Mutations in a minibinder against a PNKP phosphatase domain protein

A helix-borne phenylalanine, set among acidic and basic side chains, marks the binding site on this target, a polynucleotide kinase (PNKP) phosphatase domain-containing protein from Bdellovibrionota. The binder has 68 residues and meets the site with two helices. All structures and changes in binding described here are computed from modelled interfaces, and none is measured.

Target sequence: MNSAKKRAIIVDLDGTLANCDHRVHHVEKTPKDWVAFNRDMGLDEINSWCAELVAAMEEKGFKILLLTGRGEESRNQTEEWLEKYQVPYTELYMRKAQDSREDSEIKREIFLDFIRPEYETLFVVEDRLSVVEMWRKLNITCLQCDWGNF

Starting binder: GLAPVAGKPELEINREFRRLAREYWDRISALMKAGRTEESERARAELRELIDEWDRLVAEARARARAQ

Each variant is made from, and compared with, the incumbent, the best design so far. Mutations are always in the binder.

Arg15Thr replaces a first-helix arginine that lies against target Glu83 and forms a salt bridge with it. Predicted binding is much weaker. The variant cannot be placed reliably on the target, so although threonine is short and uncharged, the cause of the loss is uncertain.

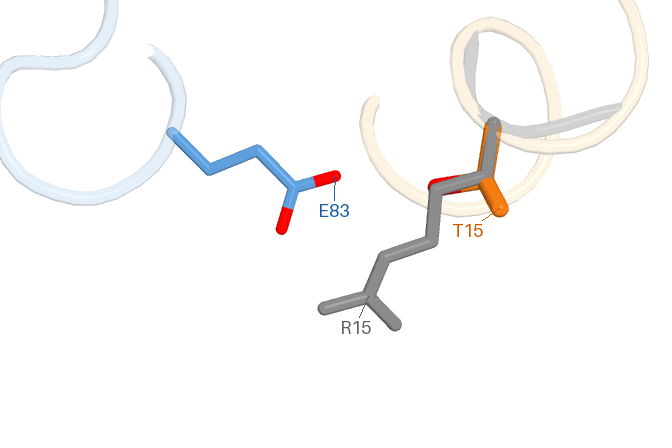
Arg15Thr near target Glu83, overlaid on the earlier pose, with the old side chain gray, the new one orange and target residues blue. In every panel, a dashed line is a polar contact in that particular model; the discussion ignores those that don't recur across predictions.

Arg44Tyr, in the second helix, removes a hydrogen bond to the backbone of target Asp113 and a salt bridge with Glu118. It is predicted to weaken binding greatly, and no dependable pose emerges. A rigid, neutral ring may be a poor substitute for a flexible cation beside these acidic residues.

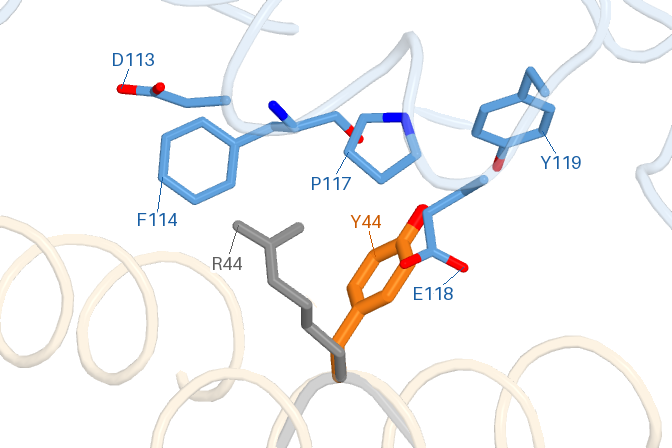
Arg44Tyr overlaid on the earlier pose, near target Asp113, Phe114 and Glu118.

Arg15Lys puts another basic residue at the position paired with target Glu83. The variant is expected to be a weaker binder. Its placement is again uncertain, and positive charge alone evidently does not reproduce the arginine in this design.

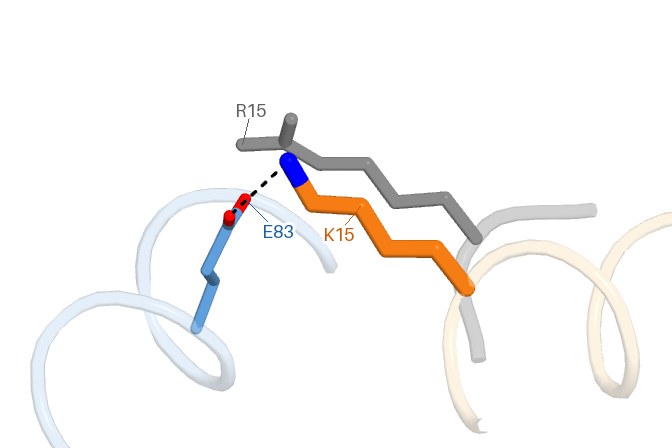
Arg15Lys beside target Glu83.

Asp55Ala trims a second-helix carboxylate that bridges target Lys6 and Lys63. The modelled interface deteriorates sharply. No reliable pose is available, but the likely cost is leaving these strand lysines without their shared acidic partner.

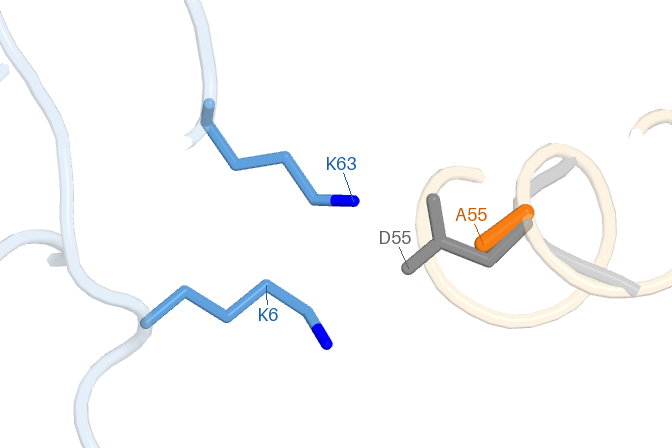
Asp55Ala overlaid on the earlier pose, with target Lys6 and Lys63.

Phe17His changes a first-helix ring that rests on Thr90, in a target loop. Predicted binding is much stronger, and the variant becomes the incumbent. His17 hydrogen-bonds to the Thr90 backbone, while binder Arg18, Arg22 and Trp25 gain hydrogen bonds to the target's Val87 backbone, Asn76 and Glu72, respectively. A smaller, polar ring probably suits a surface with backbone groups available for bonding.

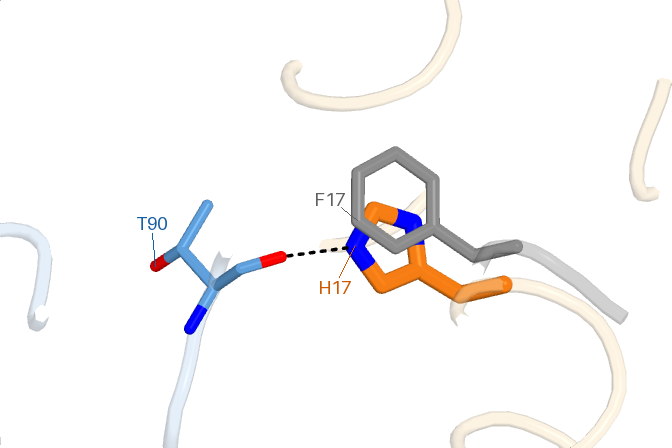
Phe17His beside target Thr90.

Ser29Glu, Glu49Arg and Ile51Arg come together. Ser29 hydrogen-bonds to target Lys96, Glu49 has no persistent partner, and Ile51 leans on target Lys6 and Thr90. The combination is predicted to weaken binding and is dropped. Glu29 forms a salt bridge with Lys96 and Arg51 with target Glu91, while Arg49 stays unengaged. However, the hydrogen bonds that His17, Arg18 and Arg22 had made to target Thr90, Val87 and Asn76 disappear. These losses may outweigh the new charge pairs, though no single mutation can be blamed.

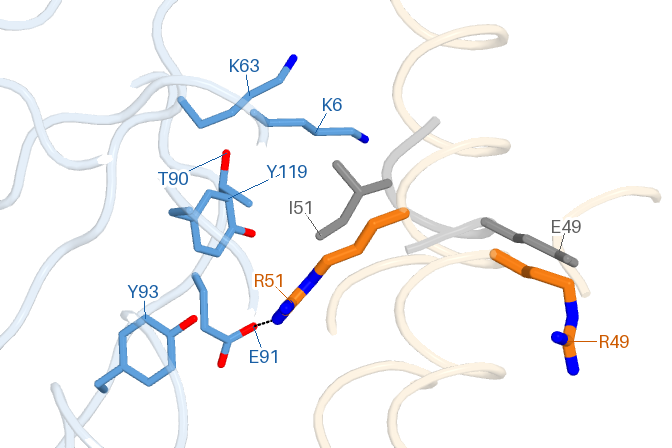
Ile51Arg and Glu49Arg, with target Lys6, Thr90 and Glu91.

Trp25Arg, Ile51Arg and Trp54Arg replace hydrophobic residues on both helices. Trp25 hydrogen-bonds to target Glu72 and covers Tyr93, Lys96, Ile110 and Phe114; Ile51 meets target Lys6 and Thr90; Trp54 also lies on Thr90. The modelled interface improves, and all three mutations are carried forward. Arg25 and Arg51 both pair with target Glu91, Arg25 stays against Tyr93 and Phe114, and Arg51 hydrogen-bonds to Tyr119. Binder Arg18 gains a salt bridge with target Glu83. Against this, the hydrogen bonds lost in the previous variant go here too, and Arg25 and Arg54 approach the like charges of target Arg75 and Lys63. Arginine plausibly helps by offering both a charged tip and a stem that can lie against aromatic rings, but the credit belongs to the set.

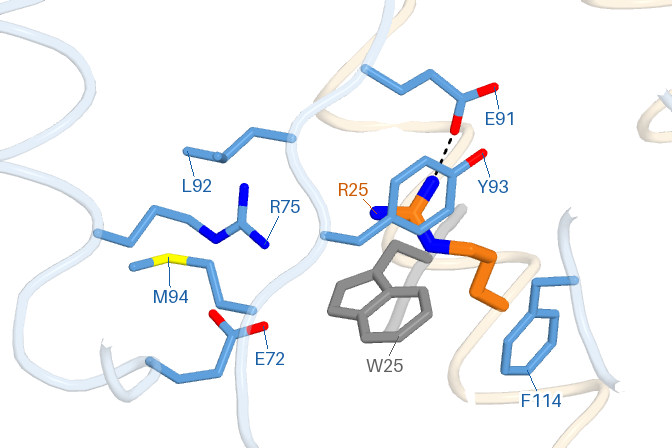
Trp25Arg among target Glu72, Arg75, Glu91, Tyr93 and Phe114.

Arg18Leu, Ile28Thr and Ser29Asn alter the first helix. Arg18 pairs with target Glu83, hydrogen-bonds to the backbone and side chain of Tyr89, and lies along Thr90 and Glu91. Ile28 rests on target Phe114, and Ser29 grazes Lys96 and Phe114. This variant is expected to be a far weaker binder, and its position on the target is unresolved. Leucine cannot make the polar contacts of Arg18, and threonine offers Phe114 less nonpolar surface, so either could contribute.

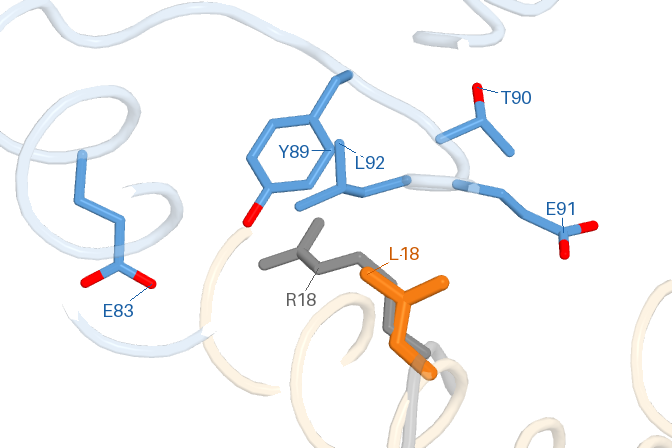
Arg18Leu overlaid on the earlier pose, near target Glu83, Tyr89, Thr90 and Glu91.

Arg48Tyr changes a second-helix residue that both lies against target Glu118 and forms a salt bridge with it. Predicted binding is much weaker. Tyr48 still touches Glu118 but offers no countercharge, and binder Arg51 leaves target Glu91 to pair with Glu118 instead. Losing the cation at 48 thus seems to disturb the centre of the interface as well.

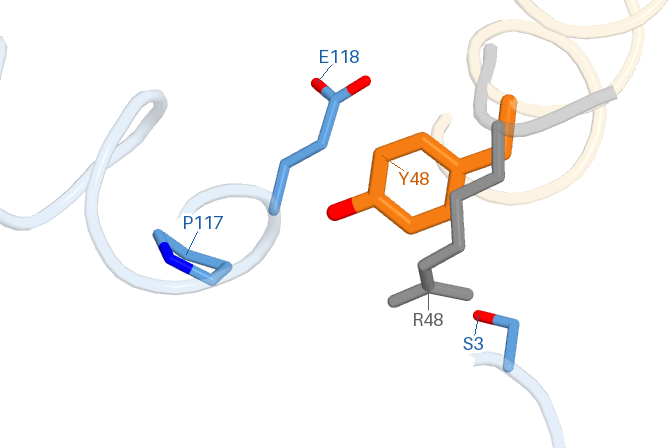
Arg48Tyr beside target Pro117 and Glu118.

Arg15Ser shortens the side chain that still forms a salt bridge with target Glu83. Predicted binding is essentially unchanged, and the incumbent stays. Ser15 makes no lasting contact, and binder Arg18 also releases Glu83, but His17 and Arg18 gain hydrogen bonds to target Glu91 and the Thr90 backbone. The Glu83 bridge appears dispensable here. The contacts do not explain why threonine and lysine fared worse, although those were tried in the starting design.

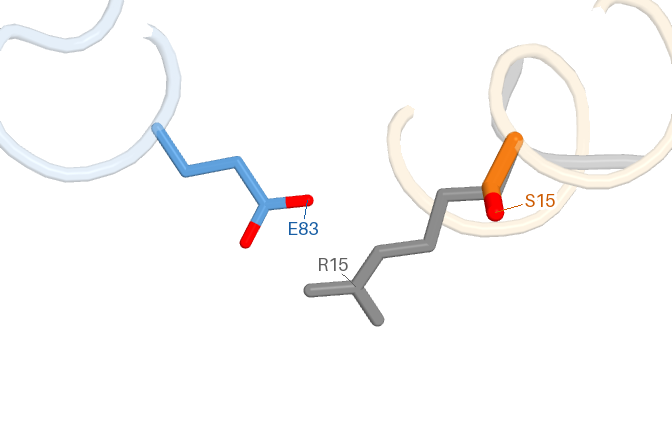
Arg15Ser beside target Glu83.

Arg25Met removes a charge that pairs with target Glu91 and sits near Arg75, on a side chain touching Tyr93 and Phe114. The modelled interface is about as good as before, and the mutation is not kept. Met25 maintains contact with both rings, while binder Arg22 switches from target Glu72 to Glu79. Losing an attraction and a repulsion together may roughly cancel, which suggests that covering the rings matters more here than charge.

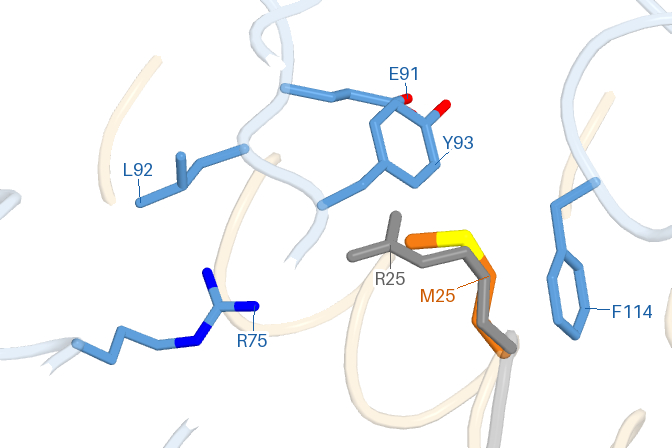
Arg25Met with target Arg75, Glu91, Tyr93 and Phe114.

Arg22Glu reverses the charge of a first-helix residue that pairs with target Glu72 while lying against the like-charged Arg75. It is predicted to weaken binding. Glu22 forms a salt bridge with Arg75 but now faces Glu72, and binder Arg18 loses its bridge to target Glu83. One repulsion replaces another, and the surrounding glutamates probably make a cation the better fit.

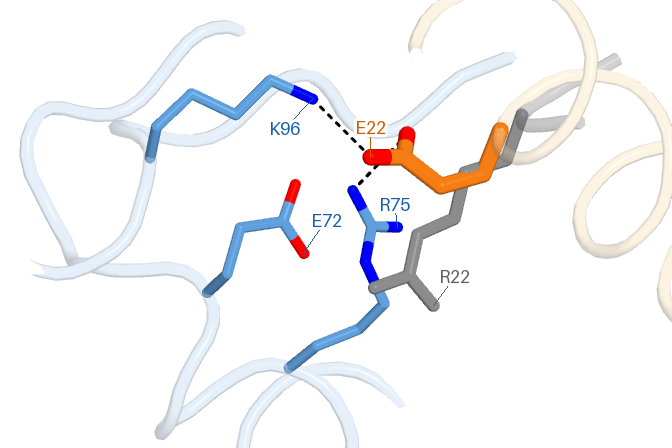
Arg22Glu with target Glu72, Arg75 and Lys96.

Arg15Glu, Arg25Met and Ile28Phe act on residues that contact, in turn, target Glu83, the patch of Glu91, Tyr93 and Phe114, and Phe114 alone. The variant is expected to be a weaker binder. Glu15 has no stable partner, Met25 keeps its aromatic contacts, and Phe28 reaches from Phe114 to Glu118. The binder shifts, and its Arg18 loses the hydrogen bonds to target Tyr89. Since Arg25Met alone is neutral, suspicion falls on the acid introduced near Glu83, the larger ring at 28, or the combination.

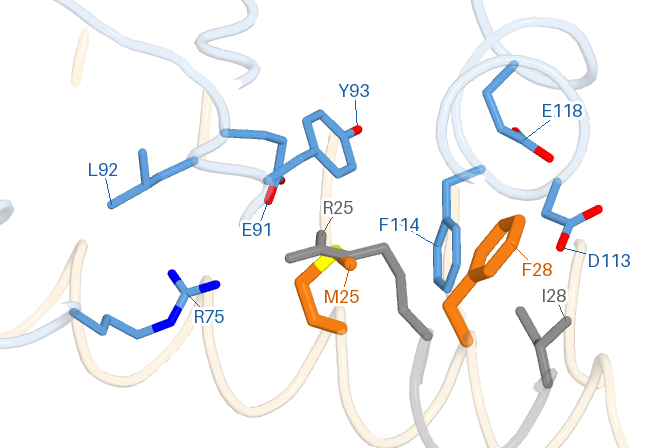
Arg25Met and Ile28Phe near target Tyr93, Phe114 and Glu118.

Ala21Val enlarges a first-helix residue that only brushes target Glu91. It is predicted to strengthen binding and enters the incumbent. Val21 sits against Glu91, binder His17 now hydrogen-bonds to that glutamate, and Arg25 pairs with target Glu72. Binder Arg18 gives up its bridge to Glu83 and gains a hydrogen bond to the Thr90 backbone. The extra methyl groups probably fill a small gap over the target strand.

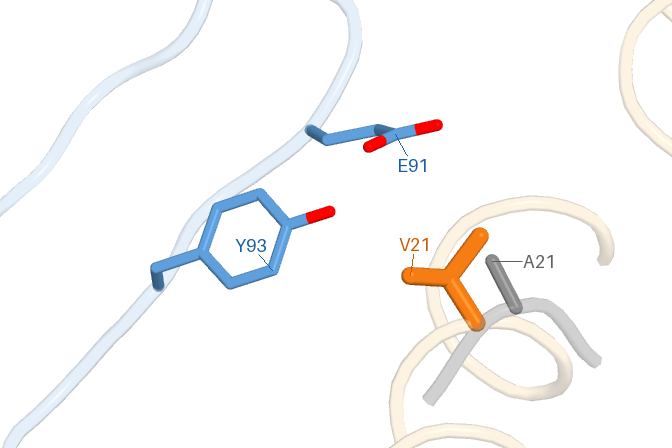
Ala21Val beside target Glu91 and Tyr93.

Arg44Lys changes the residue that hydrogen-bonds to the backbone of target Asp113. Predicted binding holds roughly level, and arginine is retained. Lys44 makes only glancing contact with Asp113, while binder Val21 and Arg25 settle against target Tyr93 and Arg51 bonds to the Phe114 backbone. Set beside Arg44Tyr, this suggests that a flexible, basic side chain matters more than the particular hydrogen bond.

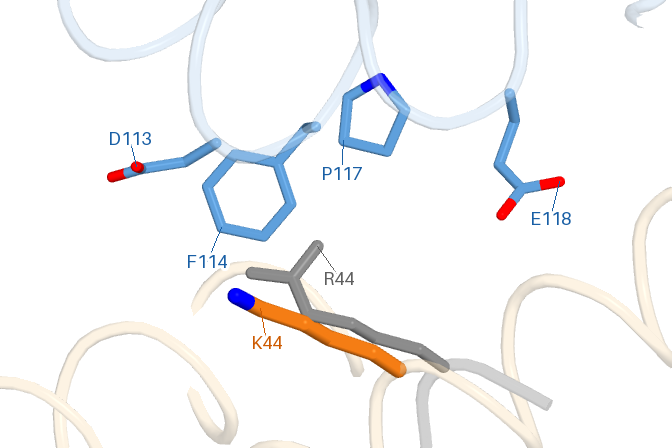
Arg44Lys near target Asp113, Phe114 and Glu118.

Arg54Gln neutralizes a second-helix charge lying close to target Lys63. The modelled interface deteriorates. Gln54 scarcely reaches Lys63, and the hydrogen bonds from binder His17 to target Glu91 and from Arg18 to the Thr90 backbone are lost. The local contacts do not explain why relieving an apparent repulsion costs anything; the effect may be indirect.

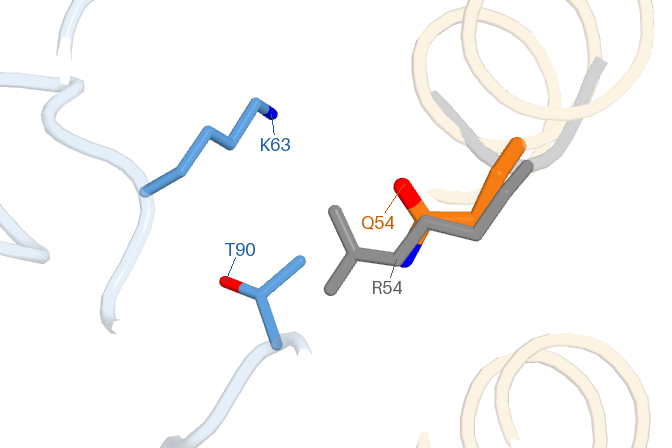
Arg54Gln with target Lys63 and Thr90.

Arg18Glu, Arg44Tyr and Arg54Met replace arginines that, respectively, hydrogen-bond to target Tyr89 and Thr90, bond to the Asp113 backbone, and neighbour Lys63. Predicted binding is far weaker. The binder adopts a different pose, in which Glu18 pairs with target Lys5 and Arg116, Met54 touches Leu112, and Tyr44 has no regular partner. Removing so much positive charge plausibly undoes the match with the original site. Arg44Tyr was already damaging alone in the starting design, but the individual shares here are unknown.

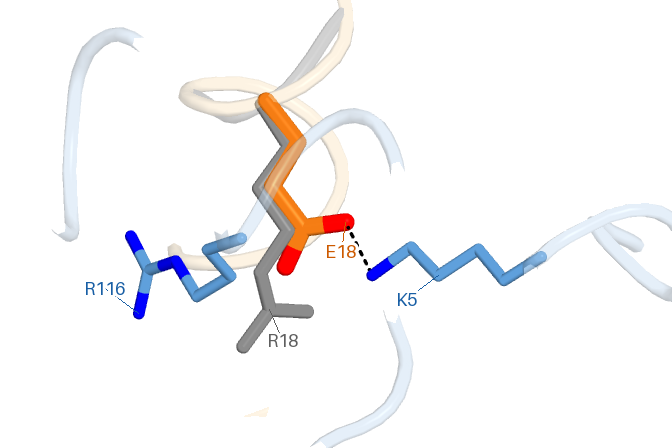
Arg18Glu with target Lys5 and Arg116, the old binder overlaid on the new pose.

The best design overall carries Phe17His, Ala21Val, Trp25Arg, Ile51Arg and Trp54Arg. Its interface is modelled with confidence, and its predicted binding is much stronger than that of the starting binder.

Final binder: GLAPVAGKPELEINREHRRLVREYRDRISALMKAGRTEESERARAELRELRDERDRLVAEARARARAQ

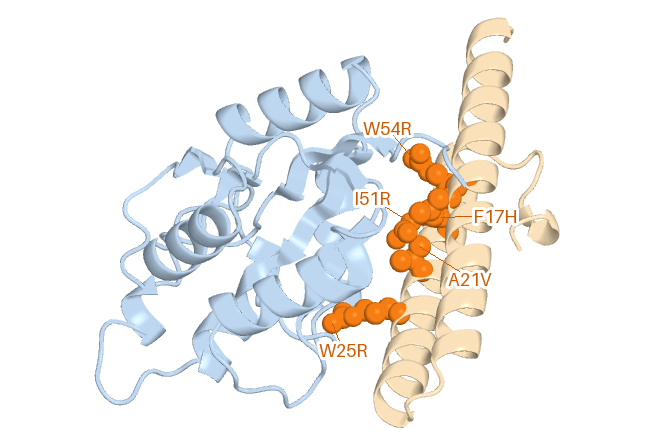
The whole final complex, with the target pale blue, the binder pale orange and side chains that differ from the start as orange spheres.

The predictions favor a binder organized around target Glu91 and the adjacent loop. Histidine at 17 and valine at 21 each earn their place individually. Arg18 bonds to target Tyr89 and Thr90, and Arg51 to Glu91, Tyr93 and Tyr119, though both were changed only in combinations. Near target Phe114, position 25 accepts a long side chain, arginine or methionine, with isoleucine alongside at 28.

The predictions also favor matching the target's charges: arginine at 22 for Glu72, arginine or lysine at 44 near Asp113, arginine at 48 for Glu118, and aspartate at 55 for Lys6 and Lys63. Arginine is preferred to glutamine at 54 despite the nearby lysine, and the preference at 15 appears to depend on the rest of the design. The changes to avoid are tyrosine at 44 or 48, an acid at 22, alanine at 55, and combinations that cost Arg18 its hold on the target loop.